The target is a DUF2442 domain-containing protein from Bacteroidota.

Target sequence: MGLIWITNAIYLEDYKIELAFNNNTKGVFDFENHLNQNIFLPLKDLEMFKKFKLNSWTVEWENGADFSPEFLLENLS

Starting nanobody, numbered sequentially along the chain: QLQLVESGGGLVQAGGSMRLSCAASRNIDEFFVGWHRQAPGKQRELVAKIDDEDANYADSVKGRFTISRDNTKNTVYLQMNSLKVEDTAVYYCAASSYLEEGRYWGQGTQVTVSS

Here is the predicted structure of the unmutated complex.
């Protein structure tokens, strides 16, 4: 697998974000069951979850949490 | 758990060179490793990222910076040439994989480029 980064991220509903990657892959990732680690626990608050931002490689939140773009790609639905 | 420690930062004059090292606490063969930087008052940005065979660079550093890895030493390097004042930042090493949600981060090393 080559180098991967997110090129676009659009909030859909609940904990679902549509993600596009530099390899032209696009899909929906459901974060609901991936928020159980300490840094991610605050994101269970949906108002905080919605405040994500796309940086030059992945999605990040105000508390410094971000996700591995490779993990997100591997687990798209 | 993976721990990352950056080193090699410091003060350098514009036009100079500097090499940063990111030492990992264990084998990094399955990780994608990158260098990020954060200048005062700016968001953290990706500088360079490497897997086994491929590297990618921010446009602002292409042709000046080279990322490389030495898996026998569990270390990733950033060779920075033709440094500019705009390259002044804290540089962070980060590692990610397709197996885990989060990323591992070092504590950073300061690079200051003086004119």
């Amino acid at each position: 697998m080559g180098l991967i980064w997110i090129t676009n991220a659009i909030y859909l509903e609940d904990y679902k974000i549509e993600l596009a990657f530099n390899n032209n892959t696009k899909g929906v990732f459901d974060f609901e069951n991936h928020l159980n680690q300490n840094i991610f626990l605050p994101l269970k608050d949906l108002e905080m979850f919605k405040k994500f931002k796309l940086n030059s490689w992945t999605v990040e939140w105000e508390n410094g949490a971000d996700f591995s773009p490779e993990f997100l790609l591997e687990n798209l639905s | 758990q993976l721990q990352l420690v950056e080193s090699g930062g410091g003060l350098v004059q514009a036009g100079g060179s500097m090499r940063l090292s990111c030492a990992a606490s264990r084998n990094i063969d399955e990780f994608f490793v990158g260098w990020h930087r954060q200048a005062p008052g700016k968001q953290r940005e990706l500088v360079a990222k490497i897997d086994d065979e491929d590297a990618n660079y921010a446009d602002s550093v292409k042709g000046r910076f080279t990322i490389s890895r030495d898996n026998t030493k569990n270390t990733v390097y950033l060779q920075m040439n033709s440094l500019k004042v705009e390259d002044t930042a804290v540089y962070y090493c980060a590692a990610s994989s397709y197996l885990e949600e989060g990323r591992y981060w070092g504590q950073g090393t300061q690079v200051t480029v003086s004119s």

All structures and outcomes here come from computational predictions of the interface, and none has been measured.

## Trial 1: position 102

Is the binder with p.Gly102Gln predicted to be weaker or stronger?

Result: Stronger, and the variant becomes the incumbent, the best design so far. In CDR3, glycine grazes target Phe40, Asp66 and Ser68, while glutamine grazes only Phe40. Binder Arg103 gains packing against target Phe67, and binder Asp54 leaves target Leu3. The benefit may be indirect, since replacing glycine can steady a loop.

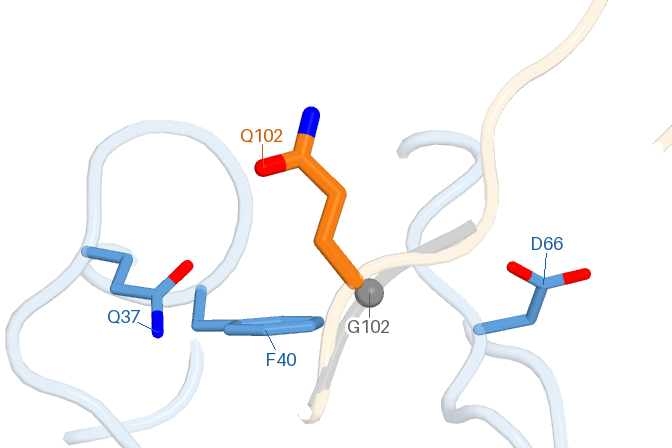
The p.Gly102Gln site, with the old residue gray, the new side chain orange, and target Gln37, Phe40 and Asp66 blue. Dashes in these pictures mark polar contacts in a single prediction; only those that persist from model to model count as bonds in the text.

## Trial 2: positions 96 and 98

Would p.Ser96Leu + p.Tyr98Leu make predicted binding worse or better?

Result: Far worse, so the incumbent stays. In CDR3, Ser96 rests against target Ser68 and hydrogen-bonds to target Glu70, which binder Tyr98 also touches. The variant cannot be placed reliably on the target, and neither mutation can be blamed alone.

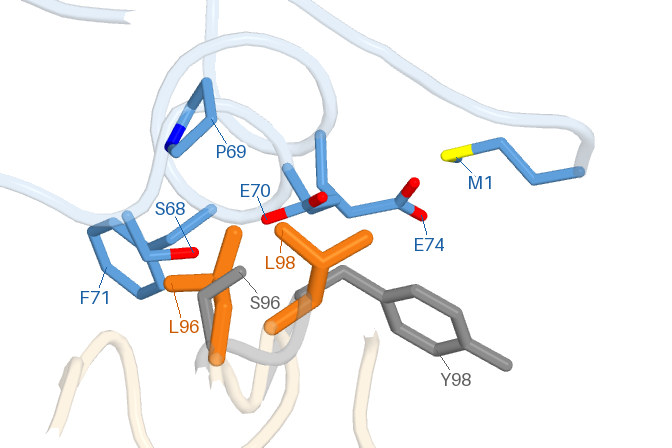
The p.Ser96Leu + p.Tyr98Leu variant laid onto the incumbent's pose, near target Ser68, Glu70 and Glu74.

## Trial 3: position 56

Would p.Asn56Asp strengthen the binder's modelled grip?

Result: No, predicted binding stays roughly where it was, and the mutation is not kept. Both side chains lie against target Trp5. They are similar in shape, and this CDR2 contact seems indifferent to the added charge.

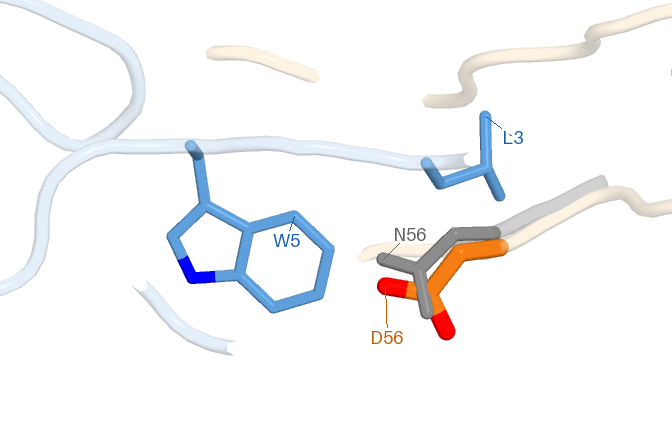
The p.Asn56Asp site with target Leu3 and Trp5.

## Trial 4: positions 52 and 98

Does p.Asp52Gly + p.Tyr98Pro reduce predicted affinity?

Result: Yes, it seems to decrease, and the pair is dropped. CDR2 position 52 has no lasting target contact either way. Pro98 keeps tyrosine's contact with target Glu70 and adds Glu74.

Binder Phe32 gains target Met1, and the backbones of binder Glu100 and Glu101 gain hydrogen bonds to target Ser68. However, binder Ser97 loses its bond to Ser68, as does binder Lys49 to the target Ile4 backbone. Glycine and proline both alter backbone flexibility, so either could cause this rearrangement.

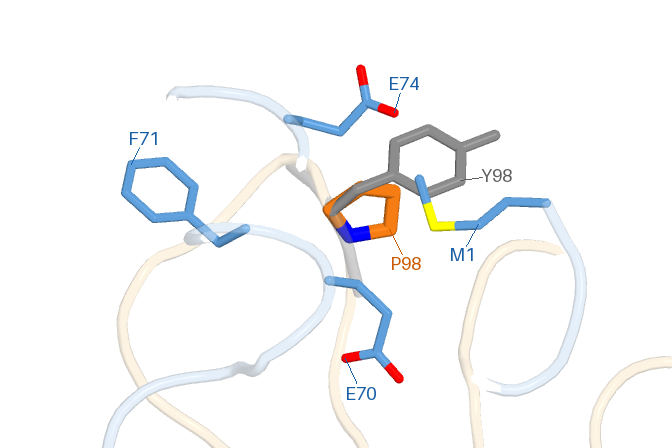
The p.Tyr98Pro site with target Met1, Glu70, Phe71 and Glu74.

## Trial 5: positions 96 and 97

What effect does p.Ser96Glu + p.Ser97Met have on computed affinity?

Result: It falls sharply, and the incumbent stands. Binder Ser96 hydrogen-bonds to target Glu70, and the backbone of binder Ser97 to target Ser68. The variant has no dependable pose. Crowding or charge repulsion from Glu70 could contribute, but the mutations are not separated here.

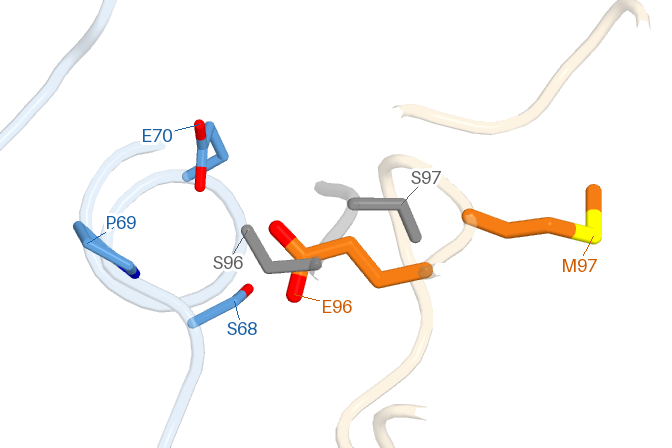
The p.Ser96Glu + p.Ser97Met sites with target Ser68, Pro69 and Glu70.

## Trial 6: positions 32 and 101

Is p.Phe32Thr + p.Glu101Ile predicted to bind at least as well as the incumbent?

Result: Yes, it surpasses it, and both mutations carry forward. In CDR1, Phe32 leans on target Glu70, whereas threonine hydrogen-bonds to it and touches target Trp57. In CDR3, isoleucine gives up glutamate's hydrogen bond to target His34 and its contact with Phe40. It adds target Phe29 while keeping the packing against His34, Phe67 and Phe71 and the backbone bond with Ser68.

Binder Asp51 and Asp54 gain contacts with target Leu3, and the binder Glu100 backbone bonds to Ser68, while binder Lys49 loses its bond to target Ile4. An aromatic patch plausibly suits isoleucine better than a charge, though the gain belongs to the pair.

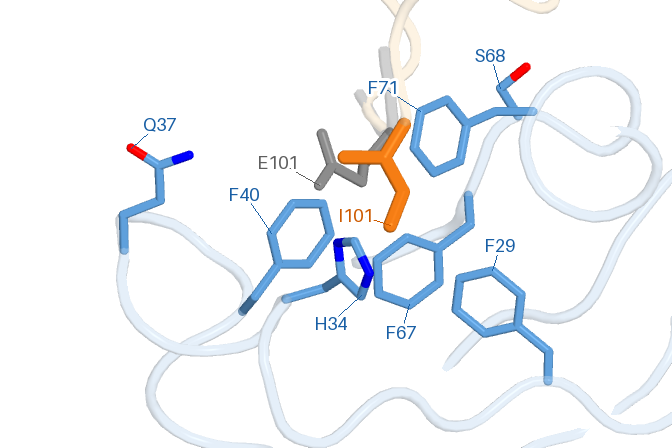
The p.Glu101Ile site with target Phe29, His34, Phe40, Phe67 and Phe71.

## Trial 7: positions 49 and 54

Does p.Lys49Val + p.Asp54Trp give a weaker or stronger binder in the model?

Result: Weaker, so neither is kept. In CDR2, valine retains lysine's contacts with target Leu3 and Trp57 but loses Trp5. Tryptophan, despite its size, touches only Leu3, as aspartate does. Hydrogen bonds from binder Asp51 and Glu100 also disappear. Lysine's reach may matter, but it is not tested alone.

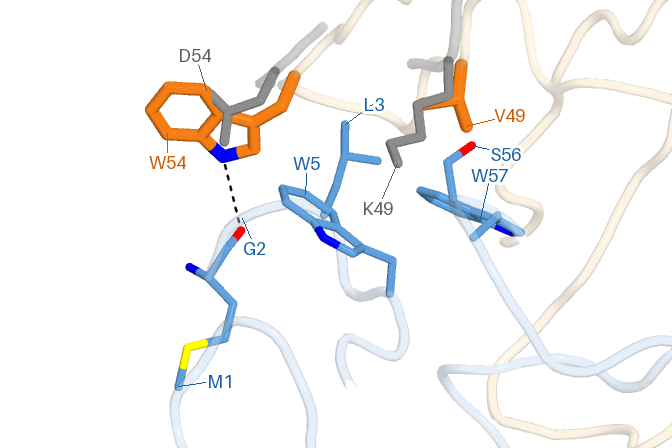
The p.Lys49Val + p.Asp54Trp sites with target Leu3, Trp5 and Trp57.

## Trial 8: position 101

Would p.Ile101Asp be expected to make binding worse or better?

Result: Worse, so Ile101 stays. Aspartate hydrogen-bonds to target His34 and still meets Phe67, Phe71 and Ser68, but loses the packing against Phe29 and His34. Binder Glu100 also loses its bond to Ser68. One polar bond apparently cannot repay placing a short, charged side chain among aromatic rings.

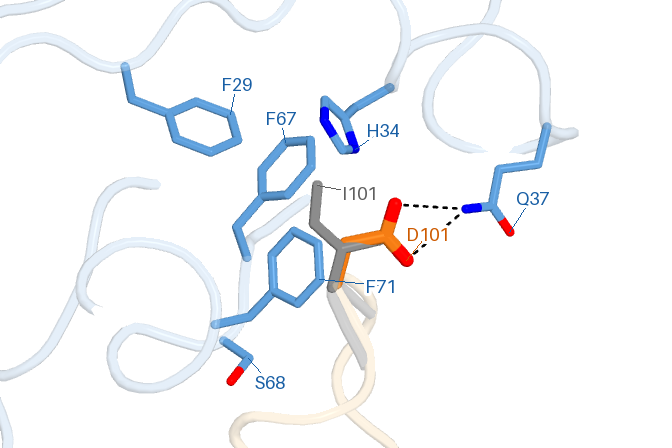
The p.Ile101Asp site with target Phe29, His34, Phe67 and Phe71.

## Trial 9: position 97

Would p.Ser97Leu tighten the predicted grip on the target?

Result: No, it weakens it greatly, and serine stays. Ser97 bonds to target Ser68 through its backbone, which leucine could also do in principle, yet the variant finds no convincing placement. This suggests there is little room for a larger side chain.

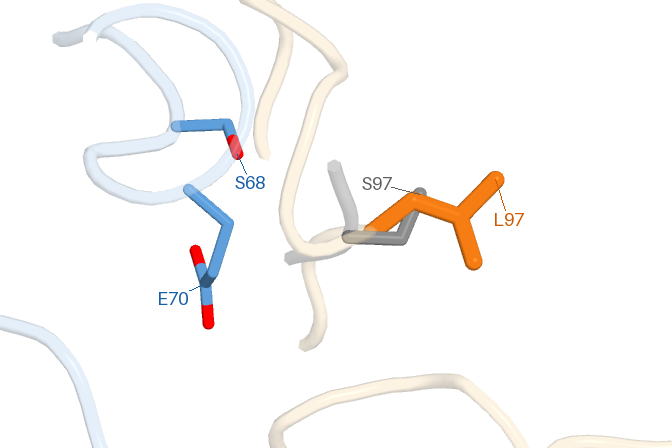
The p.Ser97Leu variant laid onto the incumbent's pose, near target Ser68 and Glu70.

## Trial 10: positions 52 and 100

Does p.Asp52Ile + p.Glu100Phe lower computed affinity?

Result: Yes, it appears to fall, and the incumbent holds. Position 52 still makes no stable contact, and Phe100 only keeps glutamate's backbone bond to target Ser68. That serine gains bonds from the backbones of binder Ile101 and Gln102 but loses the one from Ser97. Neither hydrophobic side chain finds packing on the target, which may explain the lack of benefit.

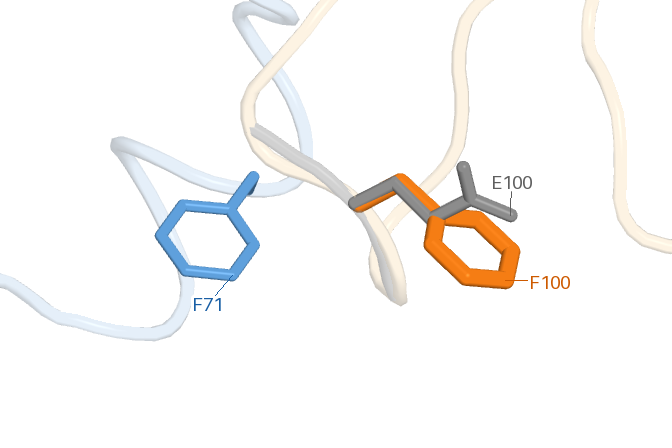
The p.Glu100Phe site with target Phe71.

## Trial 11: position 32

How does p.Thr32Ile affect predicted affinity?

Result: It increases, and this variant becomes the incumbent. Isoleucine keeps the contact with target Trp57 and replaces threonine's hydrogen bond to target Glu70 with packing. Binder Lys49 regains its bond to target Ile4, and binder Ser97 adds a backbone bond with target Phe71, while binder Asp51 and Glu100 lose their hydrogen bonds. A branched nonpolar fit here seems worth more than threonine's polar bond.

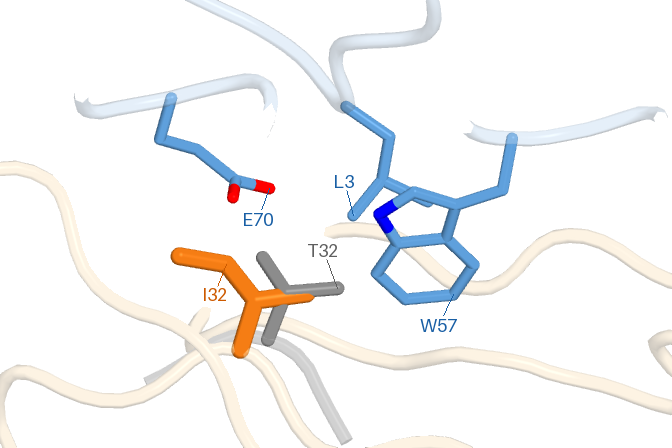
The p.Thr32Ile site with target Leu3, Trp57 and Glu70.

## Trial 12: position 96

Does p.Ser96Gln at least match the incumbent's predicted binding?

Result: No, it falls far short and is discarded. Serine fits against target Ser68 while bonding to Glu70, and with glutamine no trustworthy pose emerges. Glutamine can also form hydrogen bonds, so size is the likelier problem, consistent with the earlier pairs containing leucine or glutamate here.

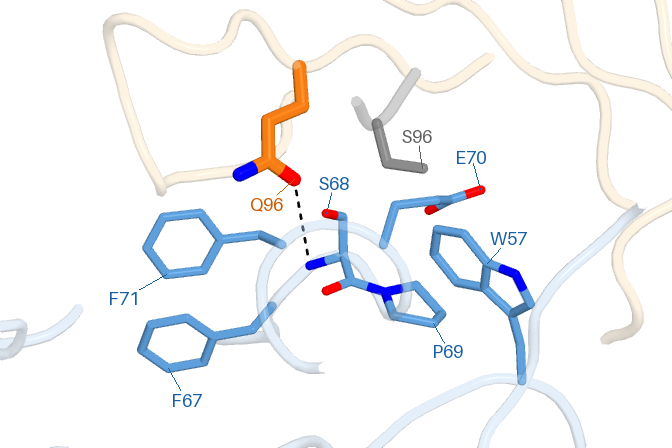
The p.Ser96Gln site with target Trp57, Ser68, Pro69 and Glu70.

## Trial 13: positions 54 and 97

Is modelled binding weaker or stronger with p.Asp54Trp + p.Ser97Lys?

Result: Much weaker, so the incumbent remains. Binder Asp54 touches target Leu3, and the binder Ser97 backbone bonds to target Ser68 and Phe71. The variant's placement is too uncertain to read contacts from. Trial 9 casts suspicion on bulk at position 97, although this pair does not isolate it.

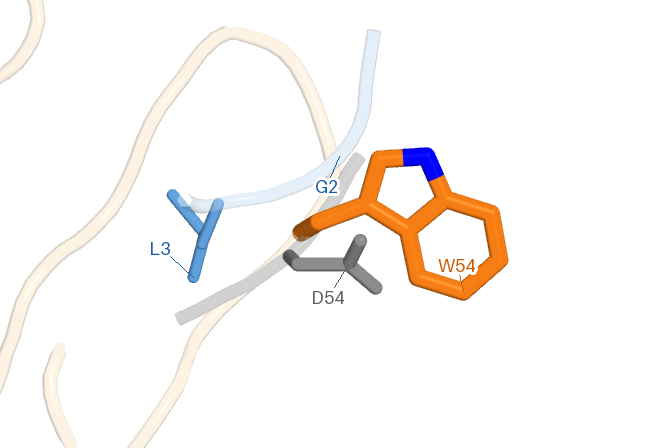
The p.Asp54Trp site with target Gly2 and Leu3.

## Trial 14: position 55

Would p.Ala55Arg leave predicted binding worse or better?

Result: Neither, and alanine stays. Both residues merely brush target Leu3, so this CDR2 position seems peripheral enough to accept a long, charged side chain.

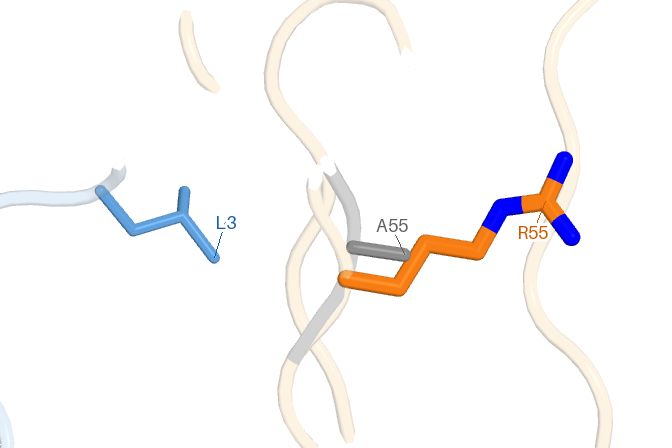
The p.Ala55Arg site with target Leu3.

## Trial 15: positions 99 and 101

Would p.Leu99Arg + p.Ile101Pro strengthen the computed grip?

Result: No, it weakens it, and the pair is dropped. Either residue at CDR3 position 99 only skims target Phe71. Pro101 keeps target Phe67, Phe71 and the Ser68 backbone bond and adds Phe40, but lacks isoleucine's contacts with Phe29, His34 and Leu72. Binder Asp54 also leaves target Leu3. Poorer filling of the aromatic patch is plausible, though arginine may contribute.

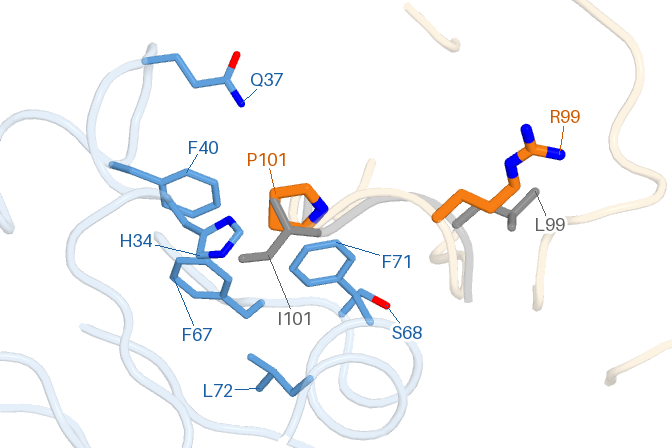
The p.Leu99Arg + p.Ile101Pro sites with target His34, Phe40, Phe67, Phe71 and Leu72.

## Trial 16: position 97

Does p.Ser97His reduce the binder's expected affinity?

Result: Yes, it seems to drop steeply, and serine is retained. Histidine keeps the backbone bond to target Ser68 but loses the one with Phe71. Binder Ile101 slips off target Leu72, while binder Asn56 gains target Trp5. The ring probably displaces the loop, in line with the other large residues tried here.

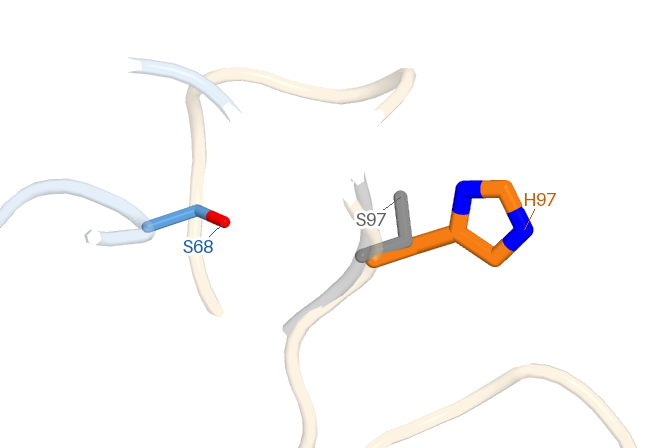
The p.Ser97His site with target Ser68.

## What does this target want from a binder?

The best design comes from trial 11 and carries p.Phe32Ile + p.Glu101Ile + p.Gly102Gln. It is predicted to bind far better than the start, with a confidently modelled interface.

Final sequence: QLQLVESGGGLVQAGGSMRLSCAASRNIDEFIVGWHRQAPGKQRELVAKIDDEDANYADSVKGRFTISRDNTKNTVYLQMNSLKVEDTAVYYCAASSYLEIQRYWGQGTQVTVSS

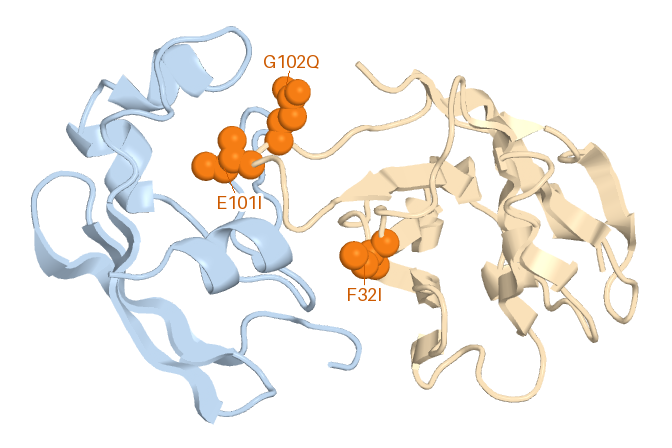
The final complex, with the target pale blue, the binder pale orange, and the side chains changed from the start as orange spheres.

The predictions favor a CDR3 whose backbone, at positions 97 and 101, hydrogen-bonds to the target around Ser68 and Phe71. Small serines at 96 and 97 appear to allow this close approach, with Ser96 also bonding to target Glu70. They favor branched hydrophobic side chains at 101, among target Phe29, His34, Phe67, Phe71 and Leu72, and at 32, against target Trp57 and Glu70. Glutamine is preferred to glycine at 102.

Around this core, binder His36, Leu46, Lys49 and Arg103 surround target Trp57. Lys49 also bonds to the target Ile4 backbone, and Arg103 forms a salt bridge with target Asp66, though none of these four is tested alone. Binder positions 55 and 56 tolerate the changes tried.

Above all, the predictions argue against larger side chains at 96 or 97. They also disfavor a negative charge at 101, and offer no support for the prolines tried in CDR3 or for hydrophobic bulk that gains no packing.